Student: What is the target, and where does the binder sit on it?

Tutor: It is the protein with UniProt accession A7UA95, or possibly one domain of it. The site is a helical surface of aromatic and aliphatic side chains with several acidic residues. All structures and effects discussed here come from computation, with nothing measured in an experiment.

Student: Here is the target sequence: ASLSLLSISDLVPDLQFIFFWMSNAIEILYFIQQKSPAYMQTIELMDDKAGSKESLLSATISANEEAMTILEEVIMYTFQQCVYYITKTLYVVLPGLLDCNPFGTEPSSEQCRRAAGVCVCAVCVMPEAVRRVVSVFQTTSDLLQQYQVHSEIQSQMFAYLFFFTNVSLFNQLIDKGPARGWFQRSRVLQIQASVKILLDWAKGAGHNHLAQKFFAKFCSTVTILASPPQQLSQMSWKALCAEHPSLKPVQLHRILTQYQLMAELGPLPIWQPSSEDEAYIYRTVDLLESFENH

And the starting minibinder, 81 residues long: SKVRITIEVEGPPEVAEILALVIRWLAEEAGAEEVEVRVEDGRVTITITGLSEEMAKYLLELIKRLAEKYGVKVTYEIEEL

Structure prediction before any mutation:
Amino acid sequence: ASLSLLSISDLVPDLQFIFFWMSNAIEILYFIQQKSPAYMQTIELMDDKAGSKESLLSATISANEEAMTILEEVIMYTFQQCVYYITKTLYVVLPGLLDCNPFGTEPSSEQCRRAAGVCVCAVCVMPEAVRRVVSVFQTTSDLLQQYQVHSEIQSQMFAYLFFFTNVSLFNQLIDKGPARGWFQRSRVLQIQASVKILLDWAKGAGHNHLAQKFFAKFCSTVTILASPPQQLSQMSWKALCAEHPSLKPVQLHRILTQYQLMAELGPLPIWQPSSEDEAYIYRTVDLLESFENH
Amino acid sequence: SKVRITIEVEGPPEVAEILALVIRWLAEEAGAEEVEVRVEDGRVTITITGLSEEMAKYLLELIKRLAEKYGVKVTYEIEEL
Repeated sequence: ASLSLLSISDLVPDLQFIFFWMSNAIEILYFIQQKSPAYMQTIELMDDKAGSKESLLSATISANEEAMTILEEVIMYTFQQCVYYITKTLYVVLPGLLDCNPFGTEPSSEQCRRAAGVCVCAVCVMPEAVRRVVSVFQTTSDLLQQYQVHSEIQSQMFAYLFFFTNVSLFNQLIDKGPARGWFQRSRVLQIQASVKILLDWAKGAGHNHLAQKFFAKFCSTVTILASPPQQLSQMSWKALCAEHPSLKPVQLHRILTQYQLMAELGPLPIWQPSSEDEAYIYRTVDLLESFENH
Repeated sequence: SKVRITIEVEGPPEVAEILALVIRWLAEEAGAEEVEVRVEDGRVTITITGLSEEMAKYLLELIKRLAEKYGVKVTYEIEEL
């Protein structure tokens, strides 16, 4: 009841007001920073005369600094409000990426076949679960452009959205994956294909670098799980750590354990943790990620 | 539809006056038709005319948060035009 299953489009009217006020505060802050002497005279018109020129100048400088602090608070609050509403929607739609089949067949597959005598089903339809996630990212991008939000703020917002996506998907995979069958190879390949669609969106939108940085842990996990047994069994613990630096030792150890169960492999000596990491593979407090960002 | 908001800020004069300045700037940037600020003996009154009701309600939410952070008391009225 408190968390709606509404699509991001149902939240757009509320988000528009929040983006509007955030953008206004940013513009005012920029104006004060760039034109301080002229803008300081405007501030003086609000108050009784303070006395000497030194006293008036000191009061004006203090007022300007305090006004900028208040505007920064408005920007921070509105940014947090945007992120709150966007991530509530994202939290609801993200689990579908773990259960959908991006290779599925549909009645439109038959129609595509008839048109050319060749099946082109993989190019015809984005899975609904993936479309819902991409829609959240695309709607956010559209709103940021509509209100001409400064590029640094846009980057911070997408960085957080990729971070949130990373934590949500990683935690659910690790926590629920054994019971849900998500470590089965055919399932992992489907998840990998679904993630690629989101990553292609990020690249086309100019956010590839943010996705690479903040979505790395889940992507590394899927890459390992999707690797053929012949290839993965030849990679040492040290090589895996080097290839996947986003994974903590306890996380890599758990992923390899699930891989061994899925592939019906016994313990492999090559996957023994380095002596440096051995103390860390049992730190269960580090297994799941926190949504709190530092 | 358009509204008029009357906001009363009570608190330390320096804080109340700076907050009123920021509120005026936000309202003017948002396209308010008229913004009036009055300062009388420890009380600052801000009257904003011409914002939509939804814009005005969100602005009031921002003002309430700022009031809590900066230790001033805010009361307000909304009139439909």

How do they meet?

Tutor: The binder's first helix lies against target residues including Ile28, Ala67 and Ile70. Its second covers target Phe17, Trp21, Val74 and Tyr77. This design is our initial template, the running best from which each variant is made.

Student: What happens with L21E and E29Y?

Tutor: The variant scores far below the template. In the first helix, binder Leu21 has no lasting target contact, while Glu29 rests against target Asn24 and Ile28. After the mutations the binder cannot be placed reliably, so its new contacts are unknown.

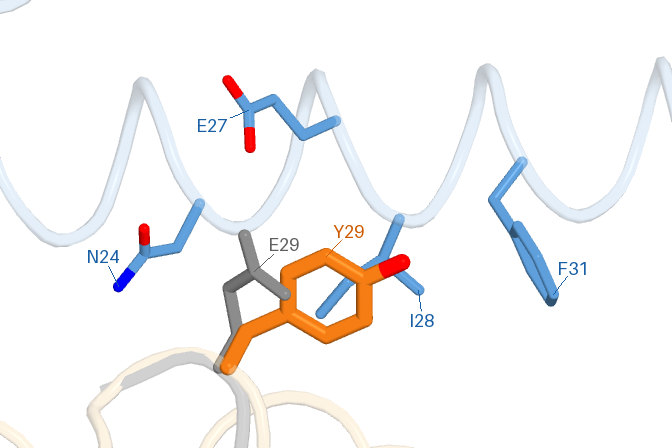
E29Y beside target Asn24, Glu27 and Ile28, with the old side chain gray, the new one orange and target residues blue. Only one of the repeated predictions is pictured each time, with dashes for its possible hydrogen bonds; the description keeps to bonds found in a majority of the models.

Student: And L21E with I18F?

Tutor: That pair is expected to hurt badly. Binder Ile18, also in the first helix, fits against target Ala63, Glu66 and Ala67. A phenyl ring might crowd that patch, but the variant's placement is too uncertain to tell.

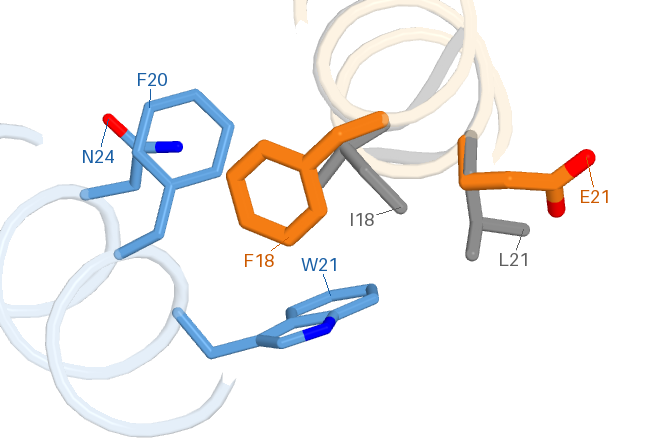
I18F and L21E with target Phe20, Trp21 and Asn24, the old binder overlaid on the new pose.

Student: What about L21E with L62F?

Tutor: It also falls far below the template. Binder Leu62, in the second helix, sits among target Trp21, Val74 and Tyr77. Phenylalanine may be too bulky there, though no trustworthy complex emerges to show it.

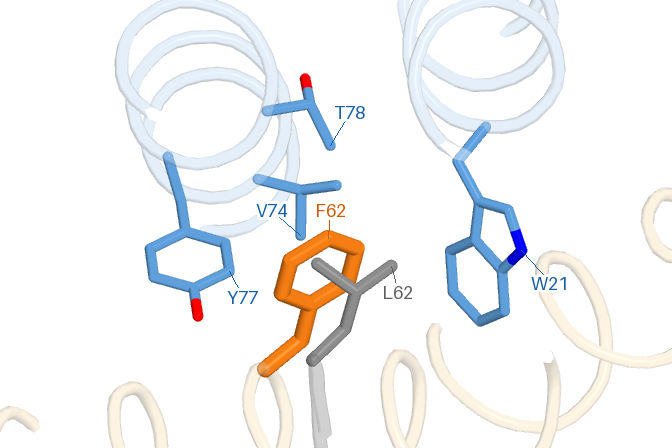
L62F among target Trp21, Val74, Tyr77 and Thr78.

Student: And E14R with L21E?

Tutor: Again it scores far below, with no dependable pose. Neither original binder residue touches the target steadily, so their contacts offer no explanation. L21E, common to all four variants, is the likely culprit, though never tested alone. Perhaps its negative charge suits this acidic target poorly.

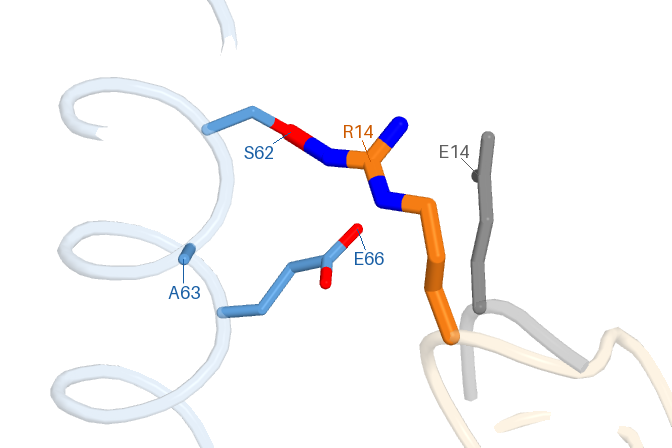
E14R near target Ser62, Ala63 and Glu66.

Student: What do E61M and R65Y do?

Tutor: They score far above the template, and both are carried forward. In the second helix, binder Met61 lies against target Tyr77, where Glu61 made a hydrogen bond. Binder Tyr65 trades arginine's salt bridge to target Glu73 for a hydrogen bond, and packs against both Glu73 and Tyr77. Binder Tyr58 also leaves target Trp21 and Thr78 and hydrogen-bonds to Asp14. More nonpolar cover for the Tyr77 ring plausibly helps, but neither mutation can take sole credit.

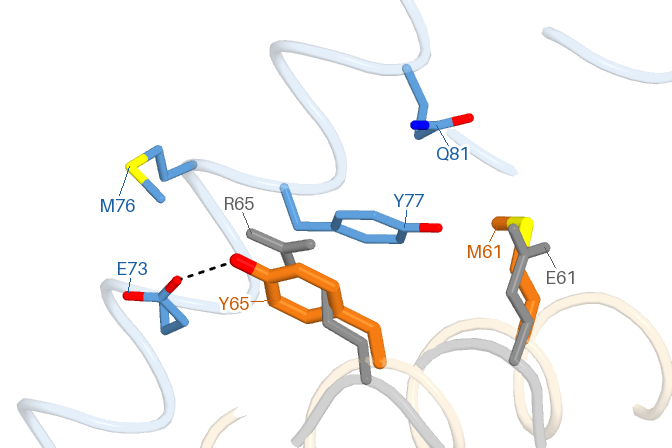
R65Y and E61M with target Glu73, Met76, Tyr77 and Gln81.

Student: How about I18T, V22Q, A30S and Y58M?

Tutor: Together they are expected to hurt greatly. Binder Ile18 and Val22 cover target Ala67 and Ile70, binder Ala30 meets target Phe20 and Trp21, and binder Tyr58 reaches target Asp14, Phe17 and Ile18. The variant has no reliable placement. Making three nonpolar contacts polar while removing tyrosine's ring and hydroxyl probably costs too much.

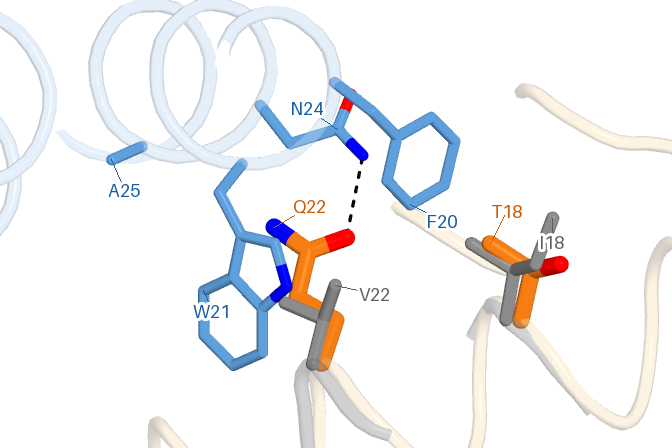
V22Q and I18T with target Phe20, Trp21, Asn24 and Ala25, the old binder overlaid on the new pose.

Student: What of L21Q, E54R, M61T, L62I and L81K?

Tutor: This variant scores above the template and replaces it. Binder Ile62 keeps leucine's contacts and adds target Thr78, while binder Thr61 still meets target Tyr77. Binder Arg54 stays against target Phe17, with a charge that may better suit the acidic surroundings. Binder Gln21 and the terminal Lys81, like the leucines they replace, make no persistent contact. The mutations' shares cannot be separated, but binder position 21 evidently need not be hydrophobic.

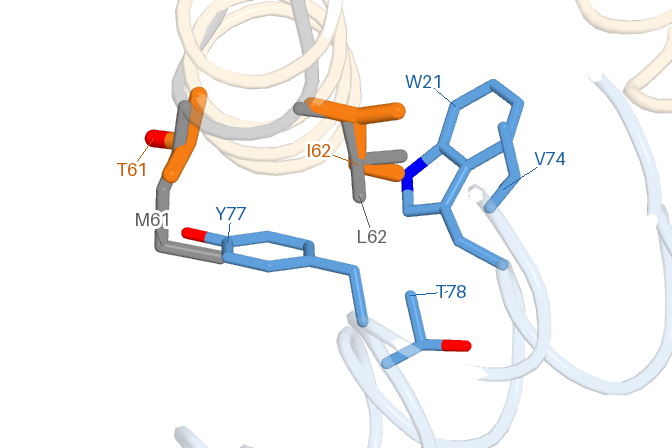
L62I and M61T with target Trp21, Val74, Tyr77 and Thr78.

Student: What does L19I do alone?

Tutor: It scores about level, so the template stays. Binder Leu19, in the first helix, rests on target Ile70, which isoleucine only grazes. That contact seems to matter little.

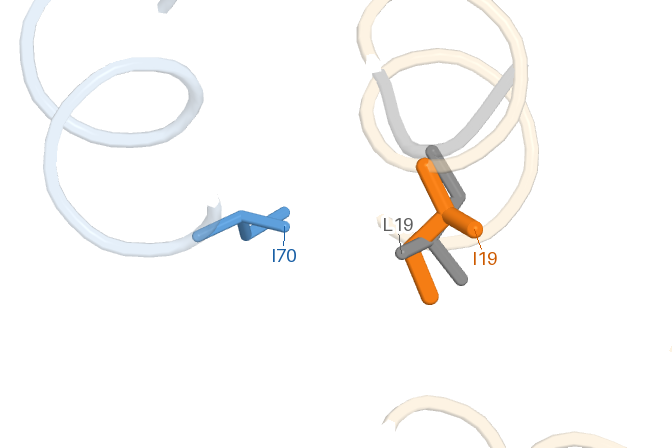
L19I beside target Ile70.

Student: And L19I with K81L?

Tutor: No real change is expected, and neither is kept. Binder Ile19 again just brushes target Ile70, and binder position 81 has no stable target partner as lysine or leucine.

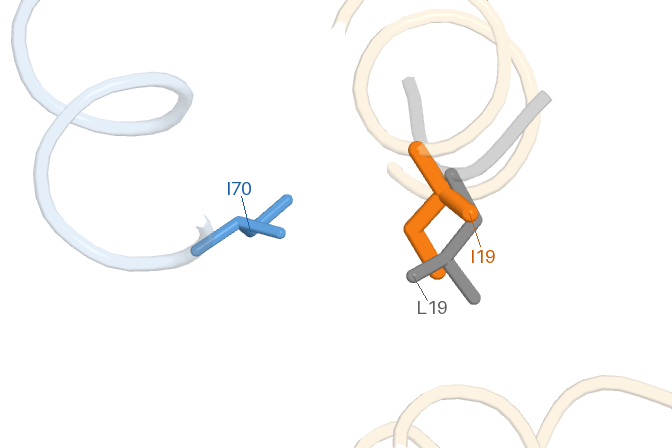
L19I with target Ile70.

Student: Suppose L59F joins L19I and K81L?

Tutor: That roughly ties with the template, which stands. In the second helix, binder Phe59 lies against target Trp21 as leucine does, so the ring finds no new partner. Binder Ile19 and Leu81 still offer little or no contact.

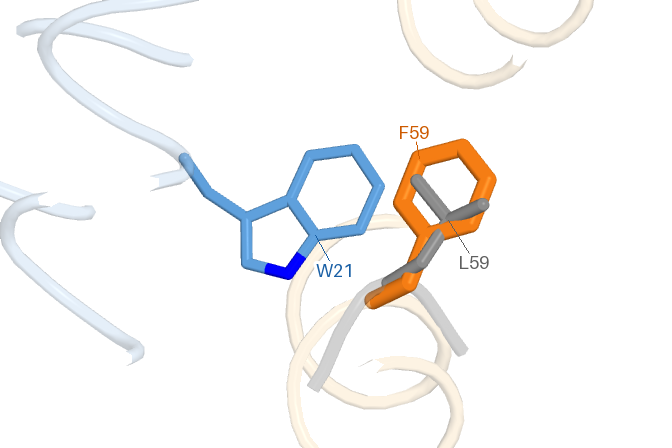
L59F beside target Trp21.

Student: What about L59F with T61K?

Tutor: It scores slightly above and becomes the template. Binder Phe59 retains target Trp21, while binder Lys61 gives up threonine's packing and only skims target Tyr77 and Tyr85. Binder Leu26 gains packing against target Asn24 and Leu71. A subtle resettling may explain the small gain, which cannot be assigned to either mutation.

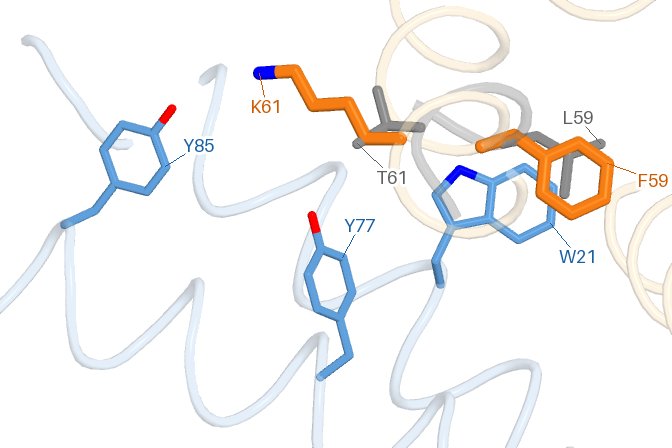
L59F and T61K with target Trp21, Tyr77 and Tyr85.

Student: How does I18H fare?

Tutor: It comes out about even and is not adopted. Binder Ile18 touches target Glu66, Ala67 and Ile70, whereas the more polar histidine keeps only Glu66. The contacts do not explain why this costs so little.

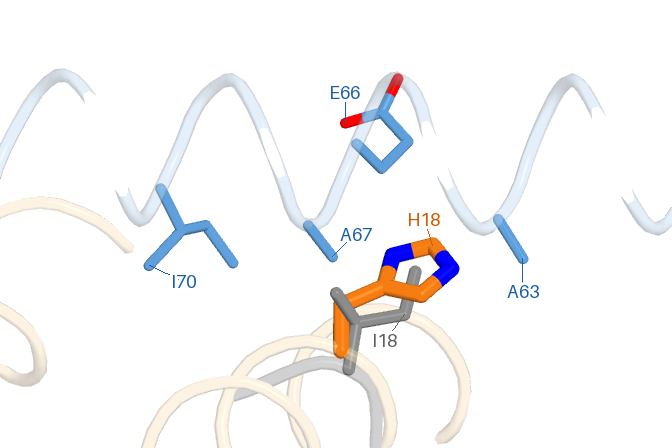
I18H near target Ala63, Glu66, Ala67 and Ile70.

Student: And Q21H, F59L and K61E?

Tutor: They are expected neither to help nor to hurt, so the template holds. Binder His21, like glutamine, has no regular target contact. Binder Leu59 keeps target Trp21, and binder Glu61, like lysine, hardly reaches target Tyr77. This suggests that neither the ring at 59 nor the charge at 61 is essential.

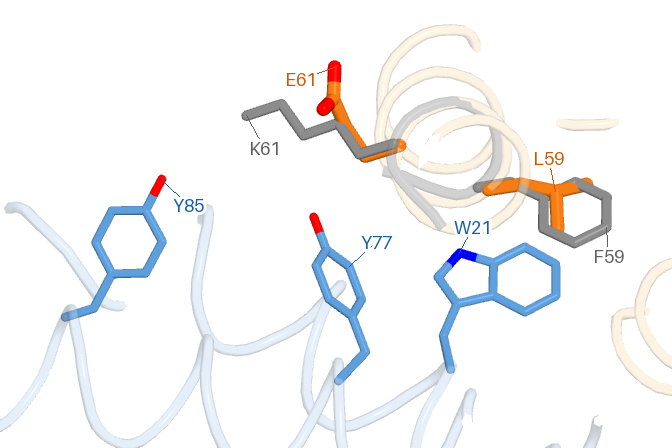
F59L and K61E with target Trp21, Tyr77 and Tyr85.

Student: What happens with F59V and Y65W?

Tutor: The variant scores below the template and is dropped. Binder Val59 still touches target Trp21, though it is smaller than phenylalanine. Binder Trp65 keeps packing against target Glu73 and Tyr77 and adds Met76, but loses tyrosine's hydrogen bond to Glu73. A backbone hydrogen bond between binder Leu26 and target Asn24 goes too. The lost bonds or thinner cover for Trp21 could be responsible.

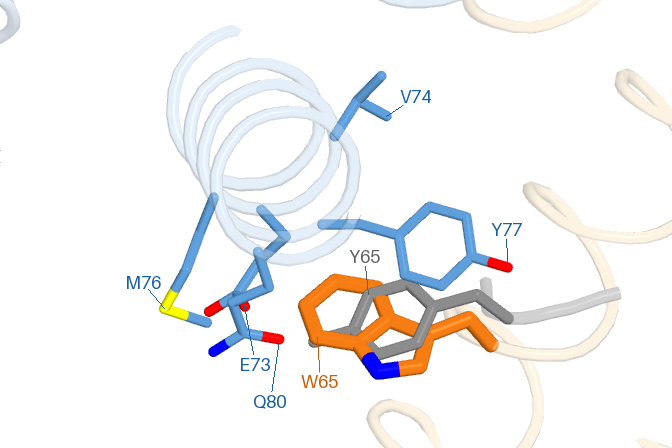
Y65W with target Glu73, Val74, Met76 and Tyr77.

Student: Which design is best overall?

Tutor: The template formed by L59F and T61K. It scores far above the start, has a confidently predicted interface, and carries L21Q, E54R, L59F, E61K, L62I and R65Y.

Its sequence is: SKVRITIEVEGPPEVAEILAQVIRWLAEEAGAEEVEVRVEDGRVTITITGLSERMAKYFLKIIKYLAEKYGVKVTYEIEEK

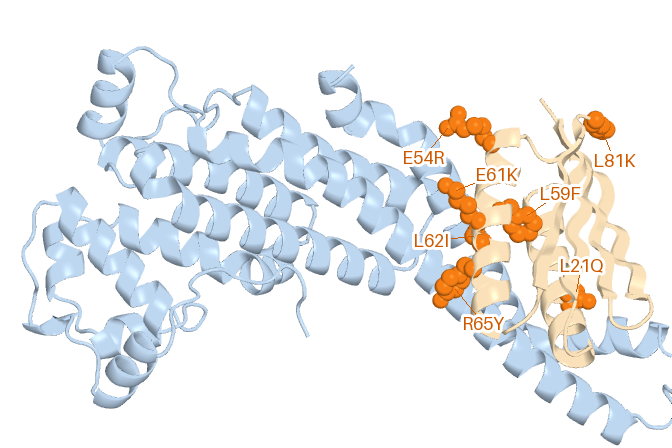
The whole final complex, target pale blue and binder pale orange, with side chains that differ from the start as orange spheres.

Student: So what does this target want from a binder?

Tutor: The predictions favor two helices with a hydrophobic center and polar partners for the target's acids. On the first, binder Val22, Trp25, Leu26 and Ala30 supply nonpolar cover for target Trp21, Ile28, Ala67 and Ile70. On the second, binder Met55, Ile62 and either phenylalanine or leucine at 59 surround target Trp21, while binder Leu66 covers target Ile70 and Val74.

At the edges, the models favor binder Tyr65 and Tyr58, which combine ring packing with hydrogen bonds to target Glu73 and Asp14, respectively. Binder Lys69 and Arg54 form salt bridges to those same acids. Binder positions 18, 19, 61 and 81 tolerate some change.

The predictions argue against glutamate at binder position 21, against making the first helix's nonpolar face polar while removing Tyr58, and against pairing Val59 with Trp65. Each of those warnings rests on mutations made in combination.